Client: The target is MPT83, a cell surface glycolipoprotein of Mycobacterium tuberculosis.

Target sequence: CSSTKPVSQDTSPKPATSPAAPVTTAAMADPAADLIGRGCAQYAAQNPTGPGSVAGMAQDPVATAASNNPMLSTLTSALSGKLNPDVNLVDTLNGGEYTVFAPTNAAFDKLPAATIDQLKTDAKLLSSILTYHVIAGQASPSRIDGTHQTLQGADLTVIGARDDLMVNNAGLVCGGVHTANATVYMIDTVLMPPAQ

Starting binder: SVRRLFRRLRRILRKYFGEEDKDMLYRIFRILYRIAESGEARRAKRLAYKQMKYELQNKGGSKEDIEMVRRILEELKEGELVEFFRLILRYLRQ

Consultant: Every structure and binding outcome here is computed, not measured.

Client: The first round is I28M/R43K/E55N. The binder's Ile28 rests against the target's Met166, Arg43 forms a salt bridge with target Asp145, and Glu55 touches target Asn169. What happens?

Consultant: Predicted affinity is higher, and this becomes the baseline. Met28 still meets Met166, while Lys43 and Asn55 only graze their partners. These contacts don't explain the gain, and no single mutation can be credited.

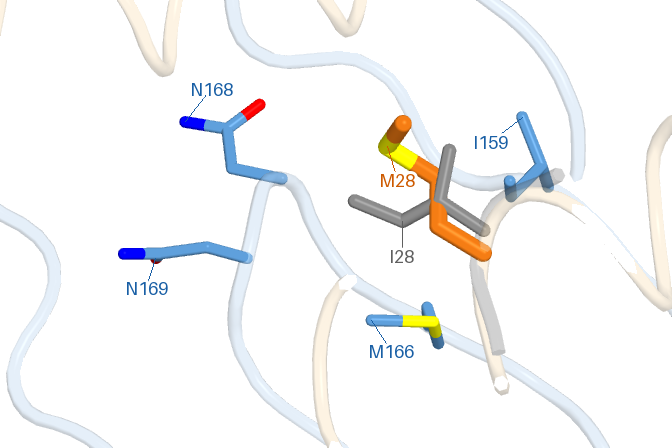
I28M near target Ile159, Met166, Asn168 and Asn169, with the old side chain gray, the new one orange and target residues blue. These views use one predicted model apiece and draw its polar contacts as dashes; the discussion ignores those that don't recur across predictions.

Client: And Q51L/N58L/L76T? Gln51 touches target Ile159 and hydrogen-bonds to the backbone of target Asn168. Asn58 brushes target Met192 and Pro193; Leu76 has no lasting contact.

Consultant: The modelled interface improves, so all three are kept. Leu51 lies against target Thr157, Ile159 and Asn168, Leu58 meets Met192, and the binder's Leu32 now reaches Ile159. Added hydrophobic packing probably outweighs the lost hydrogen bond.

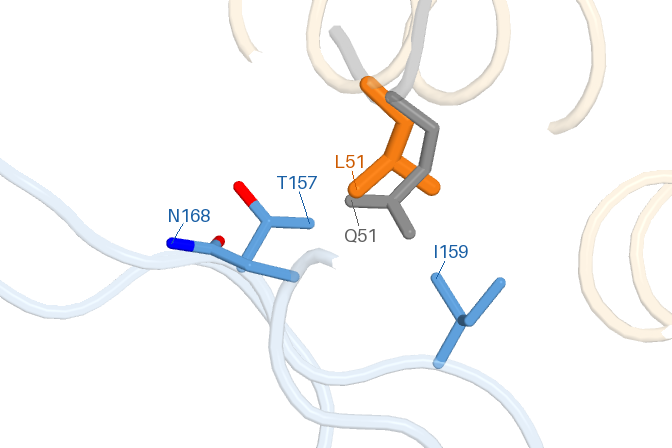
Q51L beside target Thr157, Ile159 and Asn168.

Client: What about L9F/M68E/E78D, at positions with no regular target contact?

Consultant: Predicted affinity is about the same, and the baseline stays. The replacements remain off the interface. Binder Lys43 loses a salt bridge it makes to target Asp145 in the baseline, apparently at little cost.

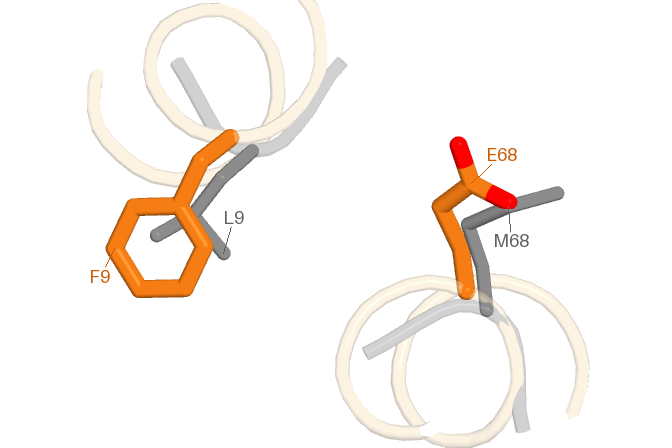
L9F and M68E, with no target residue close enough to draw.

Client: Next is S38A/K50N/K77P/E78D. Of these, only Lys50 engages the target, hydrogen-bonding to its Thr147.

Consultant: The modelled interface holds level, so nothing is carried forward. Asn50 makes a hydrogen bond to Thr147 too, suggesting that this contact needs no positive charge.

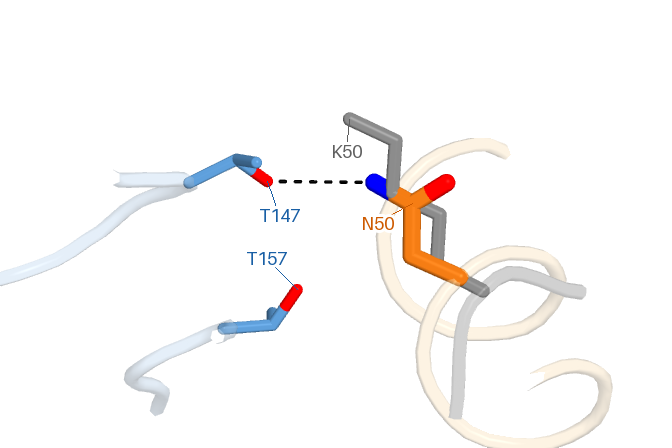
K50N beside target Thr147 and Thr157.

Client: How does M24N/R27S/Y54L fare? Met24 touches target Asn169. Arg27 leans on target Met166 and pairs with target Asp188. Tyr54 contacts the target's Tyr132, Asn168, Asn169 and Pro194, and hydrogen-bonds to its Met192 backbone.

Consultant: Predicted affinity is far lower, and the baseline stands. Asn24 gains hydrogen bonds, but Ser27 lacks the salt bridge and Leu54 retains only Asn168 and Pro194. Leucine has neither tyrosine's broad ring nor its hydroxyl. The losses at 27 and 54 are likely causes, though this round cannot separate them.

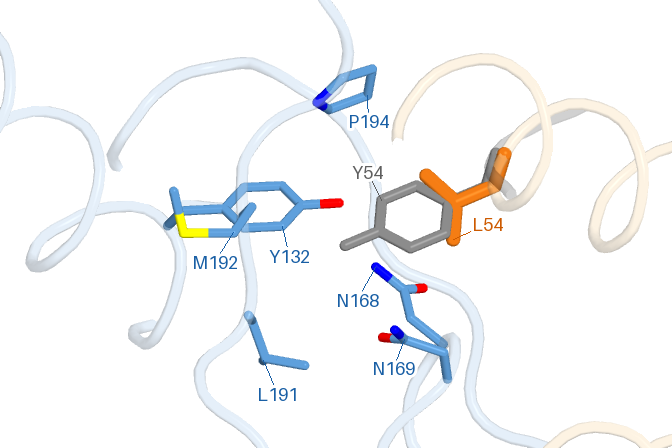
Y54L among target Tyr132, Asn168, Asn169, Met192 and Pro194.

Client: Then S38A/L51Q/Q57M/E78D? Leu51 sits against target Thr157, Ile159 and Asn168, and Gln57 against target Pro194. The other two are off the interface.

Consultant: The modelled interface deteriorates, so the set is dropped. Met57 keeps Pro194. Gln51 regains its backbone hydrogen bond but packs only against Ile159, which binder Leu32 no longer reaches. Together with the second round, this suggests that 51 prefers a hydrophobic side chain.

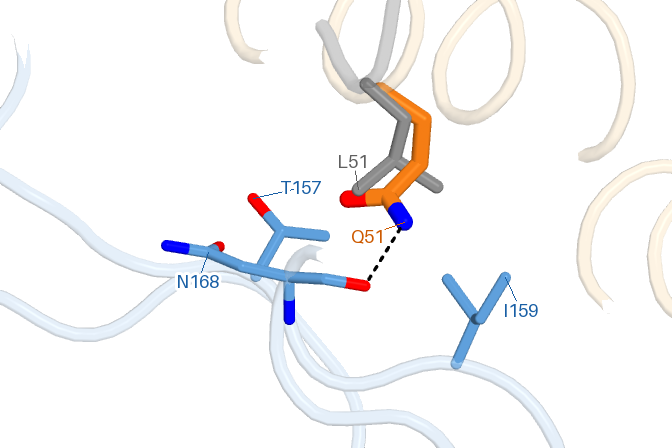
L51Q beside target Thr157, Ile159 and Asn168.

Client: R27L/K50Y/L58Y replaces the arginine paired with target Asp188, the lysine bonded to target Thr147 and the leucine on target Met192. The result?

Consultant: Much lower predicted affinity, leaving the baseline in place. Leu27 touches target Asp164 and Met166 but cannot form a salt bridge. Tyr50 meets Thr147 without a hydrogen bond, and Tyr58 stays on Met192. Binder Tyr54 also loses target Tyr132 and Pro194. The missing charge pair and disturbed aromatic packing may both contribute.

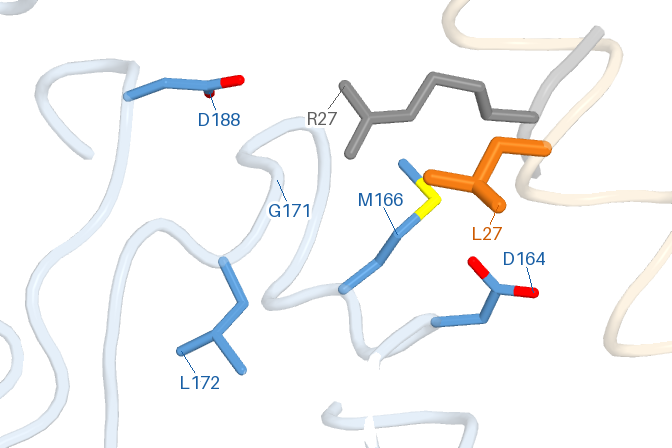
R27L near target Asp164, Met166 and Asp188.

Client: What of I31M/L51S/Y54W? Ile31 covers target Ile159, Gly160, Asp164 and Met166. Leu51 shares Ile159, and Tyr54 spans target Tyr132 and Pro194.

Consultant: The modelled interface deteriorates sharply, and none is kept. Met31 adds target Leu165, but Ser51 scarcely reaches the target. Trp54 hydrogen-bonds to Tyr132 while giving up Pro194 and the target's Met192 backbone. Binder Arg27 loses its salt bridge too. Serine is plausibly too small and polar, and tryptophan the wrong shape.

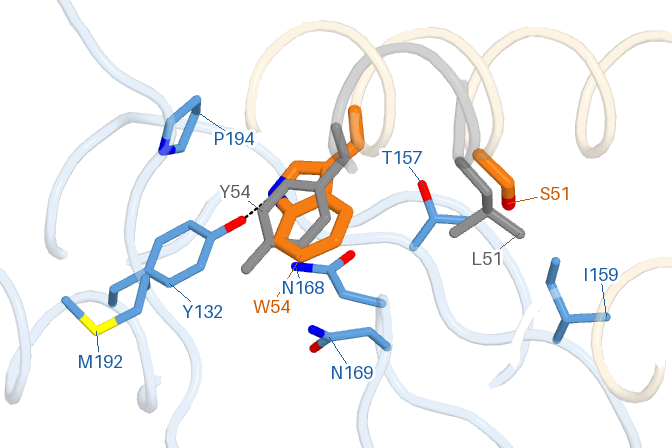
Y54W and L51S with target Tyr132, Thr157, Ile159, Asn168, Met192 and Pro194.

Client: In E37K/Q57L/G79E, only Gln57 has a target partner, Pro194. Does anything shift?

Consultant: Predicted affinity is essentially unchanged, and the baseline remains. Leu57 keeps Pro194 and adds target Gln196, so this position seems to accept polar or nonpolar side chains.

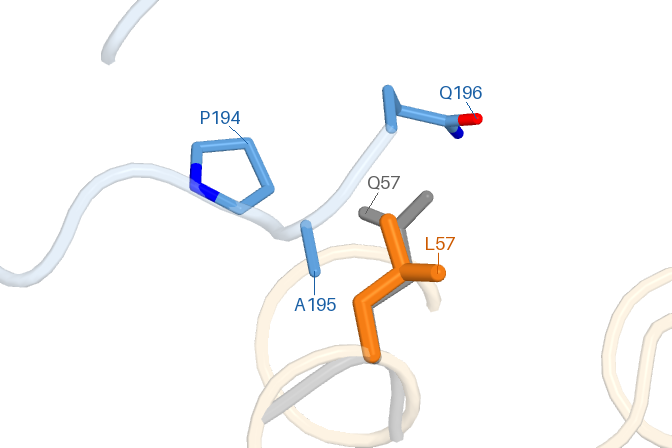
Q57L beside target Pro194, Ala195 and Gln196.

Client: And M28I/I31P/Q57R? Met28 and Ile31 share target Met166, Ile31 also covers target Ile159, Gly160 and Asp164, and Gln57 touches target Pro194.

Consultant: The modelled interface is about as good as before, so the baseline holds. Ile28 makes only glancing contacts, Pro31 keeps Ile159 and Gly160, and Arg57 hydrogen-bonds to Pro194's backbone. Proline usually strains a helix, and the contacts don't clearly explain its tolerance here.

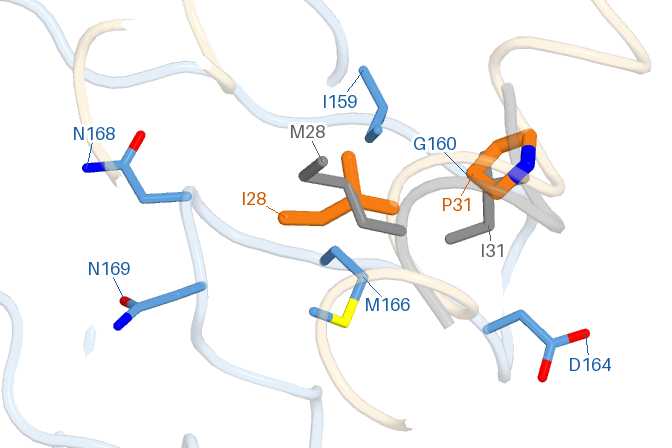
I31P and M28I near target Ile159, Gly160, Asp164 and Met166.

Client: Next comes A48F/Q57R/K63E/V69I, where Gln57 on target Pro194 is the only steady contact.

Consultant: There is no real change in predicted affinity, and the mutations are set aside. Arg57 now merely skims target Ala195, so its hydrogen bond in the previous round looks dispensable.

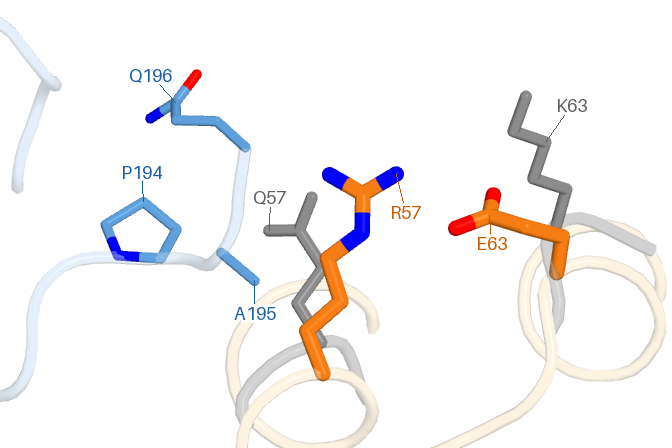
Q57R and K63E, with target Pro194, Ala195 and Gln196.

Client: How about I31S/L32A/Q57I? Ile31 and Leu32 both press on target Ile159, and Gln57 on target Pro194.

Consultant: Predicted affinity is lower, so the baseline stays. Ile57 keeps Pro194, but Ser31 touches only Ile159 and Ala32 hardly reaches it. Binder Arg27 and Met28 leave target Met166, and Arg27's salt bridge goes. Since proline is tolerated at 31, the cause may be serine's polarity or shrinking two hydrophobic neighbors together.

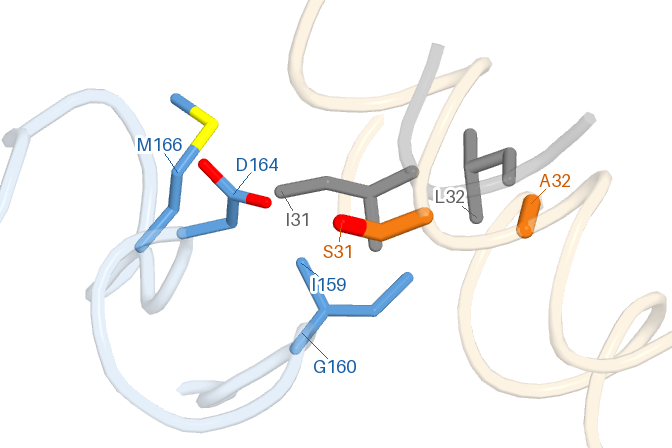
I31S and L32A near target Ile159, Gly160, Asp164 and Met166.

Client: What does S38A/L47D/M68E/K77P do? Leu47 rests on target Ile159; the others make no lasting contact.

Consultant: The modelled interface improves, and all four join the baseline. Asp47 still touches Ile159 and the others remain off the interface, so the contacts offer no explanation. Those three also appear in neutral rounds, which hints at L47D without isolating it.

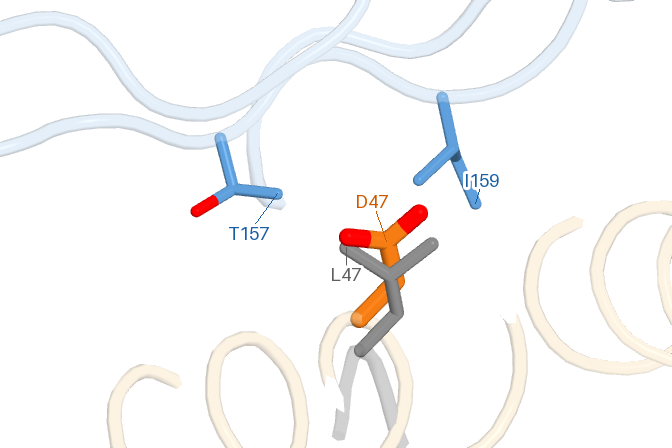
L47D beside target Thr157 and Ile159.

Client: And D47Y/K50D/I88V? Asp47 touches target Ile159, Lys50 hydrogen-bonds to target Thr147, and Ile88 has no target partner.

Consultant: Predicted affinity stays about level, and the baseline is retained. Tyr47 spreads over more surface and hydrogen-bonds to target Asp145, while Asp50 preserves the Thr147 bond. Extra contacts evidently need not bring a gain.

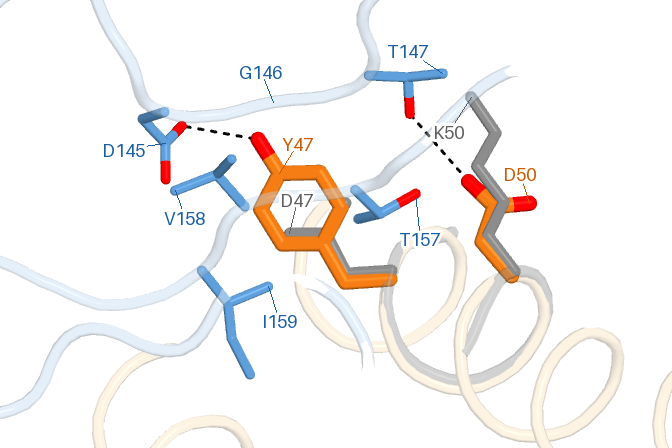
D47Y and K50D with target Asp145, Gly146, Thr147, Thr157 and Ile159.

Client: Which design is best overall?

Consultant: The one combining I28M/R43K/E55N, Q51L/N58L/L76T and S38A/L47D/M68E/K77P. Its predicted affinity is far higher than the start's, and its interface is modelled with confidence.

Final sequence: SVRRLFRRLRRILRKYFGEEDKDMLYRMFRILYRIAEAGEARKAKRDAYKLMKYNLQLKGGSKEDIEEVRRILEETPEGELVEFFRLILRYLRQ

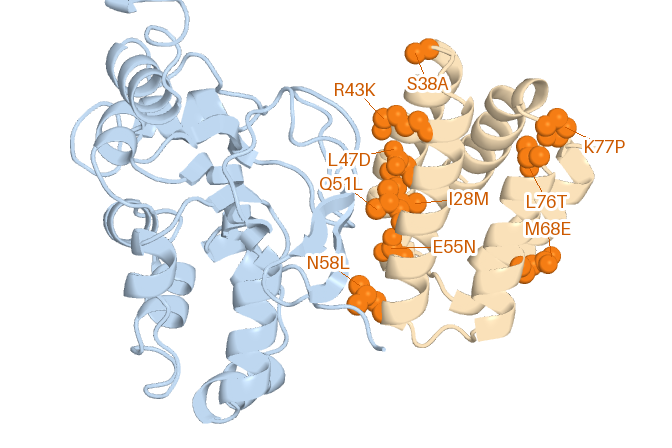
The final complex, with the target pale blue, the binder pale orange and side chains that differ from the start as orange spheres.

Client: So what does MPT83 want from a binder?

Consultant: The predictions favor hydrophobic cover for the target's Ile159 and Met166, supplied by binder Met28, Ile31, Leu32 and Leu51. They also favor arginine at 27, pairing with target Asp188, and tyrosine at 54, combining ring packing with a hydrogen bond to the target's Met192 backbone. Binder Arg34 and Lys43 add salt bridges to target Asp164 and Asp145, though the first is untested and the second seems optional. Binder positions 47, 50 and 57 accept varied chemistry.

Because the mutations come in groups, these preferences are inferences. The predictions weigh against polar residues at 51, shrinking 31 and 32 together, and above all replacing Arg27 or Tyr54, since every large drop involves one or both.